Replacements in an antibody Fv modelled against a Flavobacterium efflux protein

A lysine on one strand of the target was the most distinctive residue of the site, surrounded in the starting model by the antibody's light chain. The target was the RND efflux pump membrane fusion protein barrel-sandwich domain-containing protein from Flavobacterium sp., possibly a single domain of it. All structures and binding effects described here were predicted by computation, and none was measured in a laboratory.

Target sequence: MKNGTVSLPKAAVLSDETQEHLWIMKMTDKETAVKVPIKTGLESLGMIEILSPMLSPDDLILETGNYGLPDTAKVVIQK

Starting Fv: VH: QVQLKQSDAELVKPGASVKISCKASGYTFTEQFIHWVKQKPEQGLDWIGYIYPRKGKTKYNEKFKDKVTLTADKSSSTASMHLNSLTSEDSAVYFCKRARPGLQYWGQGTTLTVSS VL: DILMTQSHKFMSTSVGDRVSITCKASQDVDFYLAWYQQKPGRSPKVLIYSSDLRWTGVPDRFTGSGSGTDFTLTISNVQSEDLTDYFCQQSYVFPYTFGVGTKLELK

Predicted complex (target, then binder):
């Protein structure tokens, strides 16, 4: 890994049926997630390196309930 | 090691049909899409379509939908392209490929010559 | 269909030079753009995917840039083996479409 890039669990990374387009669902507030297209790098040990865009450790990325959501989705986070 | 091995060159008469095959090895055949591309000298490349072997789902470029049928045989890990009603315009090199960003592999190509 | 235009069918260069090959999409394709190299009688070889990511084993002298509609493949320090055909492909929407190619040849 180079320059401290963020890696995400495989479950957070979504794709279209052809696997040509990859994205994640990133929370923008307490109840809204948005689709963020991504470029990925190395995959290792169930984690995938995110090369673009730049993510911070504080970003909240959906890992469950993320399949089939619209580009902007209202979500409920359950603990 | 991932390989896509295509069938040998074909010389066929106008009006005939042909099958071009693409045998996959080195990965799980049902997990990846197989795309097909036509290349004519001086005319560049055309994307023909894809097949998803797990479900047999296909998608065709509209310009080829009446010319081409794509199939996949899971037991032999082989994708096939069937071309019907051949004309000289079908003479080209045909490639199969896995077309996922970061996981692209091309077959070696199959030359089809349609000659009377 | 998205038209991919490579404005130069031929480009002349010398070994050691820097050359830039351009590709313009008729519509926004975001970063879903690949660059291929093809030698005569061979299958295409991917150089760049997602507009600027080098494929495994591709030398550092190959650099992709651009997004949206305007894309560039730059070859620094051109080597004799680089004197061949290059073309772009968009994979944003079906049907996927290719540029007609640019042949890089010795000046």
């Amino acid at each position: 890994m180079k320059n401290g890039t963020v890696s995400l669990p495989k479950a957070a990374v979504l794709s279209d049926e052809t696997q040509e387009h990859l994205w994640i669902m990133k929370m923008t507030d307490k109840e809204t997630a948005v689709k963020v297209p991504i470029k990925t790098g190395l995959e290792s040990l169930g984690m995938i390196e995110i090369l673009s865009p730049m993510l911070s450790p504080d970003d909240l990325i959906l890992e469950t309930g993320n399949y089939g959501l619209p580009d902007t989705a209202k979500v409920v986070i359950q603990k | 090691q991932v390989q896509l091995k295509q069938s040998d060159a074909e010389l066929v008469k106008p009006g005939a049909s042909v099958k071009i095959s693409c045998k996959a090895s080195g990965y799980t055949f049902t997990e990846q899409f197989i795309h097909w591309v036509k290349q004519k000298p001086e005319q560049g490349l055309d994307w023909i379509g894809y097949i998803y072997p797990r479900k047999g789902k296909t998608k065709y470029n509209e310009k080829f939908k009446d010319k081409v049928t794509l199939t996949a045989d899971k037991s032999s890990s082989t994708a096939s392209m069937h071309l019907n009603s051949l004309t000289s315009e079908d003479s080209a090199v045909y490639f199969c490929k896995r077309a996922r960003p970061g996981l692209q592999y091309w077959g070696q190509g199959t030359t089809l010559t349609v000659s009377s | 269909d998205i038209l991919m235009t490579q404005s130069h069918k031929f480009m002349s260069t010398s070994v050691g030079d820097r050359v830039s090959i351009t590709c313009k999409a008729s519509q926004d394709v975001d970063f879903y753009l690949a660059w291929y190299q093809q030698k005569p009688g061979r299958s295409p070889k991917v150089l760049i995917y997602s507009s600027d990511l080098r494929w495994t084993g591709v030398p550092d002298r190959f650099t992709g840039s651009g997004s949206g509609t305007d894309f560039t493949l730059t070859i620094s320090n051109v080597q004799s083996e680089d004197l061949t055909d290059y073309f772009c492909q968009q994979s944003y929407v079906f049907p996927y479409t290719f540029g007609v190619g640019t042949k890089l040849e010795l000046k």

The lysine was target K39. Nearby, the target loop from E17 to H21 lay against both antibody chains. Positions were numbered sequentially along each chain, not by an antibody convention. Each candidate was made from, and compared with, the current lead, initially the starting Fv.

1. The first candidate carried light-chain S to D at position 51 and W to Y at position 55 (CDR-L2), with F to L at position 94 (CDR-L3). Predicted binding was reduced. Light-chain S51 had hydrogen-bonded to target K39 and F94 had packed against target T18, while W55 had no stable contact. The candidate could not be placed reliably, so its contacts were unknown. An aspartate beside light-chain D52 may have crowded negative charge into the loop, but no replacement was isolated.

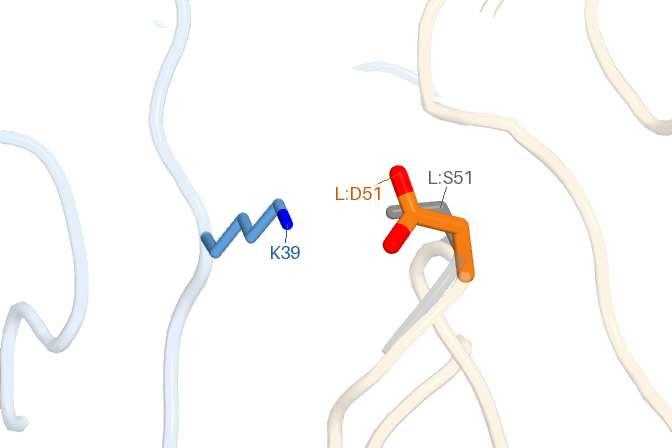
Light-chain S to D at position 51 near target K39, with the old side chain in gray, the new one in orange and target residues in blue. In every panel, a dashed line is a polar contact in that particular model; the text counts only contacts that most of the models share.

2. Light-chain S to G at position 50 and D to G at position 52, both in CDR-L2, were together expected to hurt. S50 had packed against target K39 and hydrogen-bonded to it through its backbone, and D52 had supplied a salt bridge. No dependable binding mode emerged. Removing the lysine's charge partner and loosening the loop with glycines were both plausible causes.

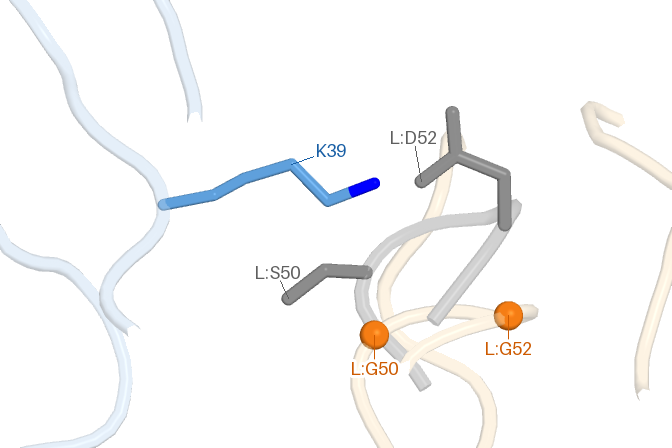
Light-chain S to G at position 50 and D to G at position 52, shown with target K39.

3. With light-chain Y to L at position 32 (CDR-L1) and Y to Q at position 92 (CDR-L3), the modelled interface deteriorated. Y32 had rested against target H21, which Y92 only grazed. The new arrangement was uncertain, but leucine and glutamine probably offered the histidine ring a poorer surface than the flat tyrosines had.

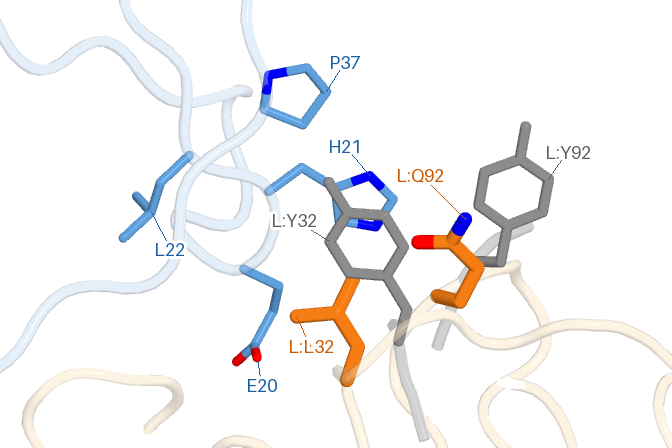
Light-chain Y to L at position 32 and Y to Q at position 92, with target E20, H21, L22 and P37.

4. Light-chain F to A at position 31 (CDR-L1), combined with S to K at position 50 (CDR-L2), was predicted to be deleterious. F31 had covered target P37 and K39, and S50 had also lain against K39. The model settled on no convincing placement. Alanine presumably could not replace the ring's nonpolar surface, although the new lysine might also have contributed. The starting Fv remained the current lead.

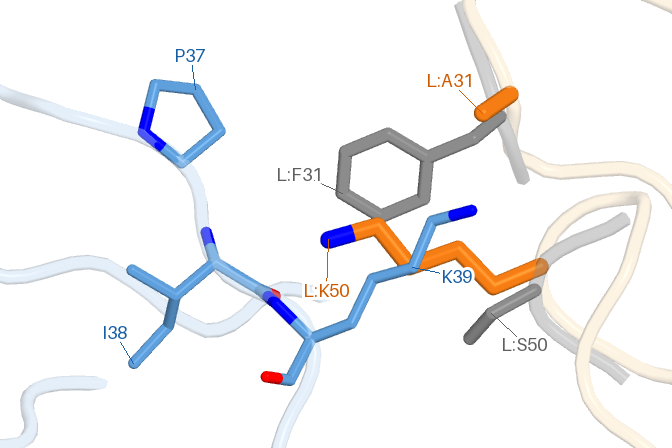
Light-chain F to A at position 31 and S to K at position 50, laid onto the earlier design's pose, with target P37, I38 and K39.

5. Heavy-chain E to D at position 31 and Q to Y at position 32 (CDR-H1), with P to G at position 101 (CDR-H3), were predicted to be beneficial. Heavy-chain E31 and Q32 had only brushed target Q19. D31 now formed a salt bridge with target K10 and a backbone hydrogen bond to Q19, and Y32 hydrogen-bonded to target E43. Heavy-chain P101 had packed against target E20, whereas G101 paired its backbone with that of Q19. Glycine has the amide hydrogen that proline lacks, and its small size may have let the loops approach. Heavy-chain F33 and G102 also gained backbone hydrogen bonds, to target Q19 and E20 respectively, although some packing on target E17, T18 and P37 was lost. All three replacements were carried forward.

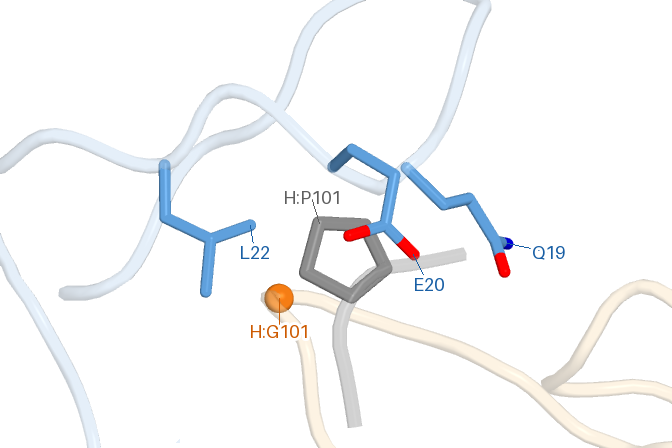
Heavy-chain P to G at position 101, with target Q19, E20 and L22.

6. Heavy-chain F to H at position 33 (CDR-H1) and light-chain F to W at position 31 (CDR-L1) came next, and predicted binding was improved. Heavy-chain H33 gave up packing on target E17 but still lay against T18 and Q19, kept the backbone bond to Q19, and added hydrogen bonds to the backbone of E17 and T18. A polar ring seemed well suited to this loop. The larger light-chain W31 reached target P37 as well as K39, and heavy-chain R100 gained packing on target L22. This candidate became the current lead, with the credit undivided.

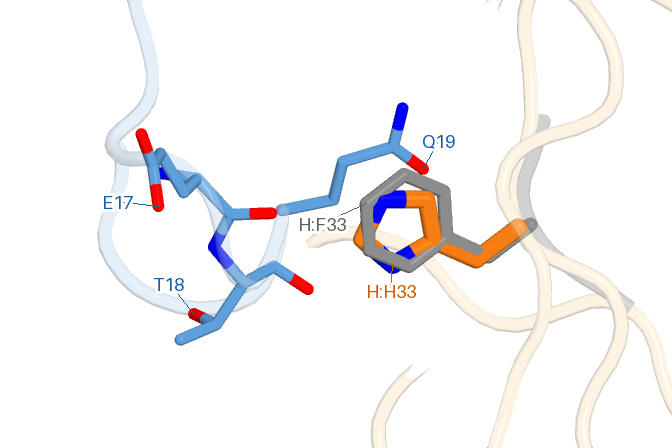
Heavy-chain F to H at position 33, with target E17, T18 and Q19.

7. This candidate combined heavy-chain Y to G at position 105 (CDR-H3) with light-chain L to A at position 53 (CDR-L2) and F to R at position 94 (CDR-L3). The modelled interface deteriorated sharply. Light-chain A53 lost the leucine's packing on target K39 and L51, and heavy-chain G105 lost a marginal contact with target L42. Light-chain R94 exchanged packing on target T18 for a salt bridge with E17, while heavy-chain K57 lost its own bridge to that glutamate. The backbone pairing of heavy-chain G101 with target Q19 also disappeared. New polar contacts, including a salt bridge from heavy-chain R98 to target E43, evidently did not compensate.

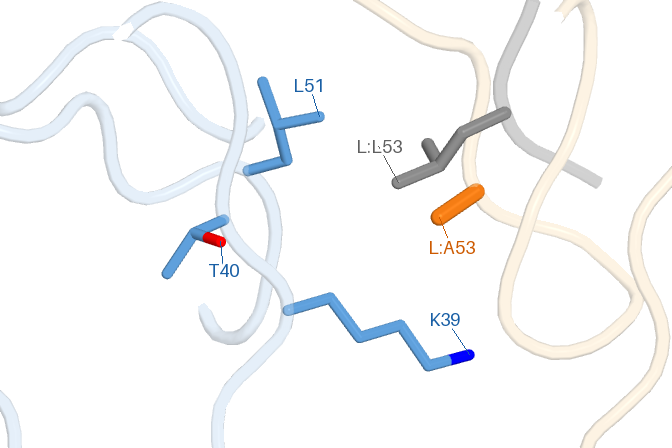
Light-chain L to A at position 53, with target K39, T40 and L51.

8. In CDR-H3, heavy-chain G to N at position 101 and G to L at position 102 were predicted to be highly damaging. The glycines had hydrogen-bonded through their backbones to target Q19 and E20, and without them the Fv had no well-defined position on the target. Side chains here probably obstructed the close approach or disfavored the loop's shape.

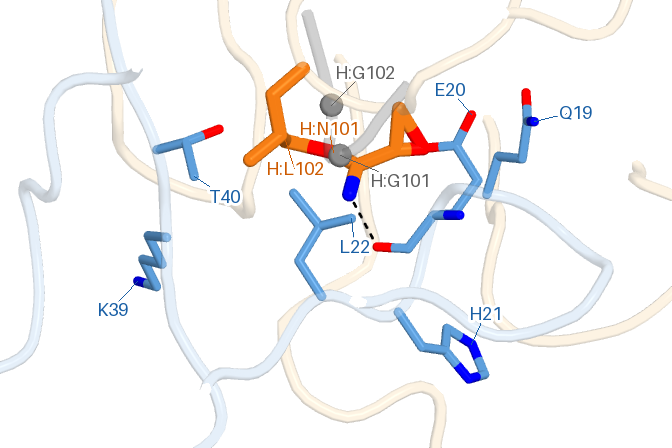
Heavy-chain G to N at position 101 and G to L at position 102, with target Q19, E20, H21, L22, K39 and T40.

9. Heavy-chain G to I at position 101 (CDR-H3), paired with light-chain L to F at position 53 (CDR-L2), was expected to hurt considerably. No reliable complex was obtained. Branched isoleucine may have prevented the glycine's backbone pairing with target Q19, consistent with candidate 8. Phenylalanine might equally have been too bulky for the leucine's place against target K39 and L51.

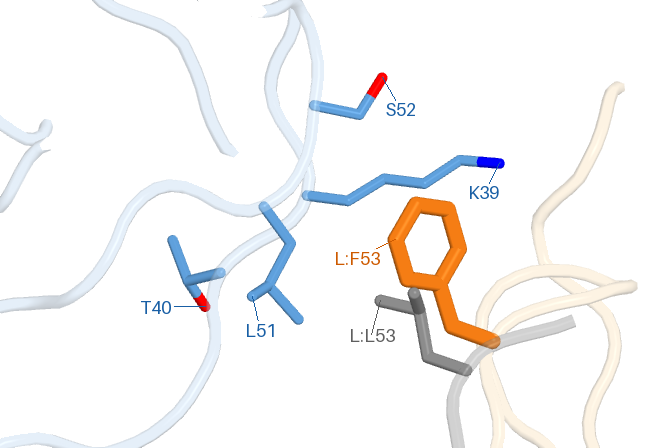
Light-chain L to F at position 53, with target K39, T40, L51 and S52.

10. After heavy-chain L to F at position 103 (CDR-H3) and light-chain Y to I at position 49 (framework), predicted binding was greatly reduced. Heavy-chain F103 kept the packing on target G41 and extended it to L42. Light-chain Y49 had hydrogen-bonded to the backbone of target T40, which I49, lacking a hydroxyl, scarcely reached. Light-chain W31 also lost target P37. The missing hydrogen bond was a likely cause, though not a separately tested one.

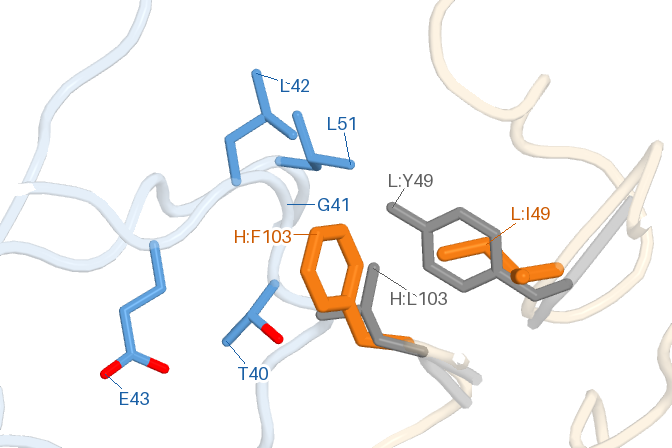
Heavy-chain L to F at position 103 and light-chain Y to I at position 49, with target T40, G41, L42, E43 and L51.

11. Heavy-chain A to S at position 99 and R to K at position 100 (CDR-H3), with light-chain F to L at position 94 (CDR-L3), were predicted to be advantageous. Heavy-chain A99 had made only glancing contact with target Q19 and E20, whereas S99 hydrogen-bonded to E20, as did the backbone of heavy-chain G101. Heavy-chain K100 preserved packing on target Q19 and L22. Light-chain L94 stayed against target T18, where heavy-chain Y50 regained contact. Small donors around the glutamate offered a reasonable explanation, and all three replacements entered the current lead. The leucine, also present in candidate 1, was thus acceptable in this setting.

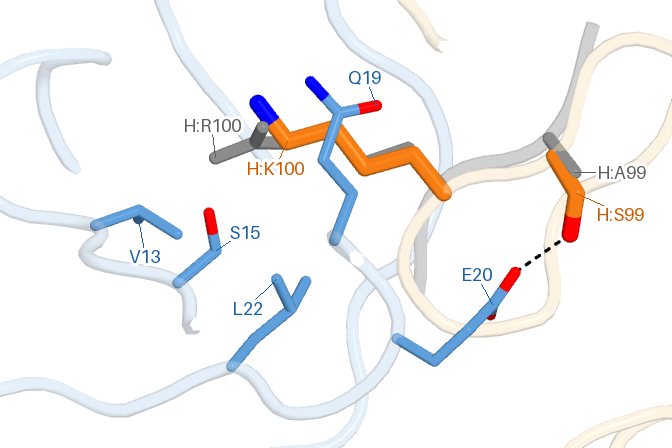
Heavy-chain R to K at position 100 and A to S at position 99, with target V13, S15, Q19, E20 and L22.

12. Heavy-chain R to K at position 54 (CDR-H2) and L to I at position 103 (CDR-H3) were predicted to be neutral. Neither basic residue engaged the target consistently. Heavy-chain I103 packed on target L42 as well as G41, as phenylalanine had, again without apparent benefit. The current lead was retained.

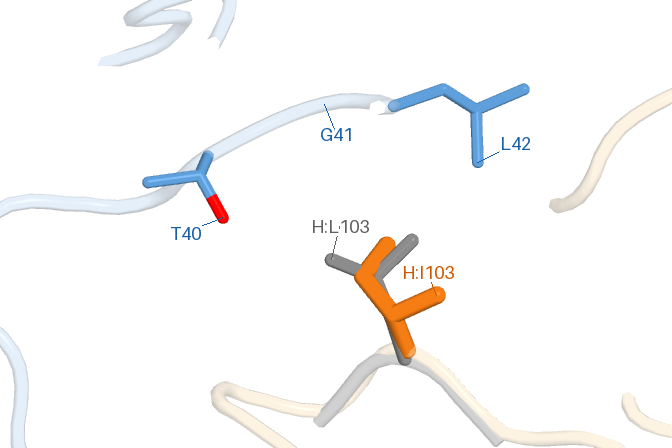
Heavy-chain L to I at position 103, with target T40, G41 and L42.

13. Light-chain S to A at position 51 (CDR-L2), with S to T at position 91 and Y to F at position 96 (CDR-L3), left predicted binding essentially unchanged. By this stage light-chain S51 only skimmed target K39, so alanine forfeited little. Light-chain T91 packed on target E20, which the serine had hardly met, and F96 added target T18 to the tyrosine's contact with E20. Heavy-chain H33 gained a hydrogen bond to target Q19. These hydroxyl-bearing positions appeared permissive, but the replacements were not carried forward.

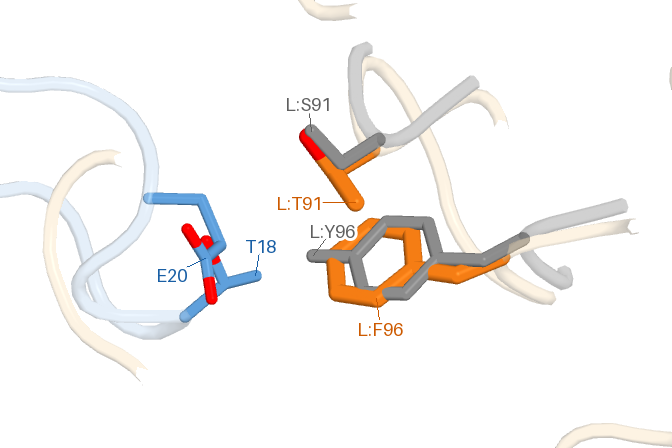
Light-chain Y to F at position 96 and S to T at position 91, with target T18 and E20.

14. Light-chain S to K at position 50 and T to S at position 56 (CDR-L2), plus Y to G at position 92 (CDR-L3), were predicted to be deleterious. Light-chain K50 kept the contacts with target K39 and gained a salt bridge and a hydrogen bond with E20, which light-chain Y32 and S91 also now engaged. However, heavy-chain S99 and G101 lost their bonds to E20, suggesting that the lysine displaced existing partners. Light-chain G92 lost the tyrosine's packing and backbone bond to target H21, and L94 left target T18. Position 56 remained marginal to target L42.

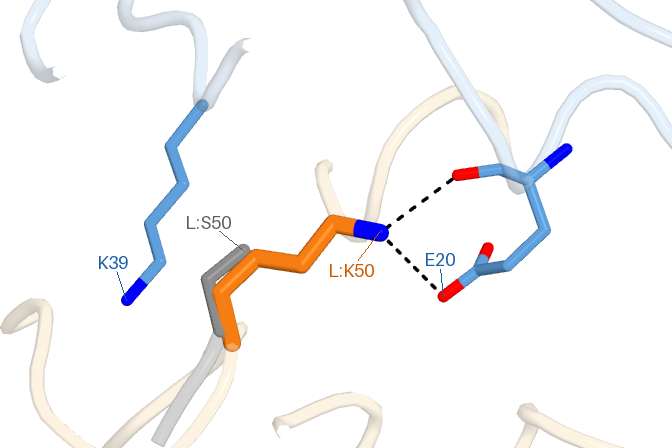
Light-chain S to K at position 50, with target E20 and K39.

15. With heavy-chain H to S at position 33 (CDR-H1), S to H at position 99 and G to N at position 102 (CDR-H3), the modelled interface deteriorated severely. H33 had held target E17 to Q19, while S99 and G102 had hydrogen-bonded to target E20. The candidate's placement was unresolved. Serine was probably too short to substitute for the ring, and the larger residues may have crowded the glutamate.

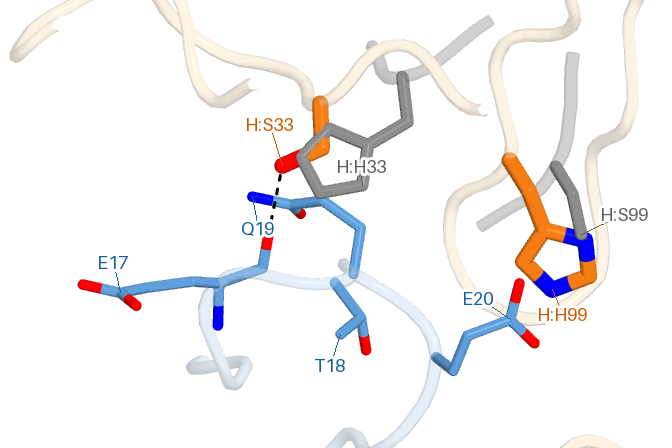
Heavy-chain H to S at position 33, S to H at position 99 and G to N at position 102, with target E17, T18, Q19 and E20.

Candidate 11, which also carried the replacements of candidates 5 and 6, was the best overall. Its interface was modelled with confidence, and its predicted binding was greatly improved over that of the starting Fv.

Final Fv: VH: QVQLKQSDAELVKPGASVKISCKASGYTFTDYHIHWVKQKPEQGLDWIGYIYPRKGKTKYNEKFKDKVTLTADKSSSTASMHLNSLTSEDSAVYFCKRSKGGLQYWGQGTTLTVSS VL: DILMTQSHKFMSTSVGDRVSITCKASQDVDWYLAWYQQKPGRSPKVLIYSSDLRWTGVPDRFTGSGSGTDFTLTISNVQSEDLTDYFCQQSYVLPYTFGVGTKLELK

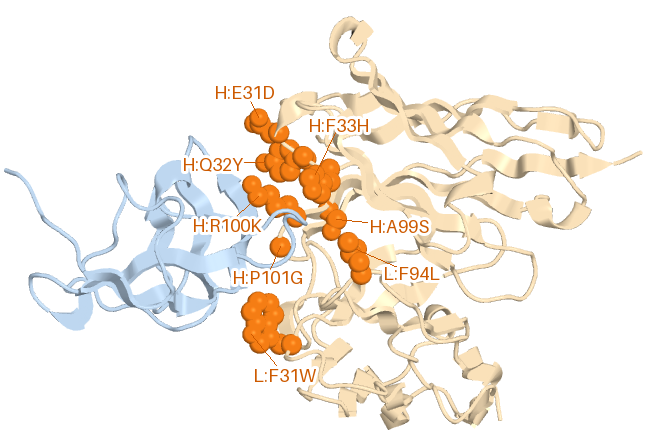
The final complex, with the target in pale blue, the Fv in pale orange and side chains that differ from the start as orange spheres.

Although replacements were tested only in groups, the predictions favored a close, polar fit to the target's E17 to H21 loop. On the heavy chain this meant histidine at 33, a small hydrogen-bond donor at 99 and glycines at 101 and 102, supported by K57 against target E17, D31 against target K10 and Y32 against target E43. On the light chain they favored aromatic rings at 32 and 92 for target H21, and a nonpolar residue at 94 for target T18. The strand bearing target K39 was best served by light-chain W31, a small S50, an acidic D52, an aliphatic L53 and the hydroxyl of framework Y49. The predictions argued against adding side chains at the CDR-H3 glycines, stripping the packing around target K39 and H21, and introducing long basic residues whose salt bridges came at the expense of existing bonds.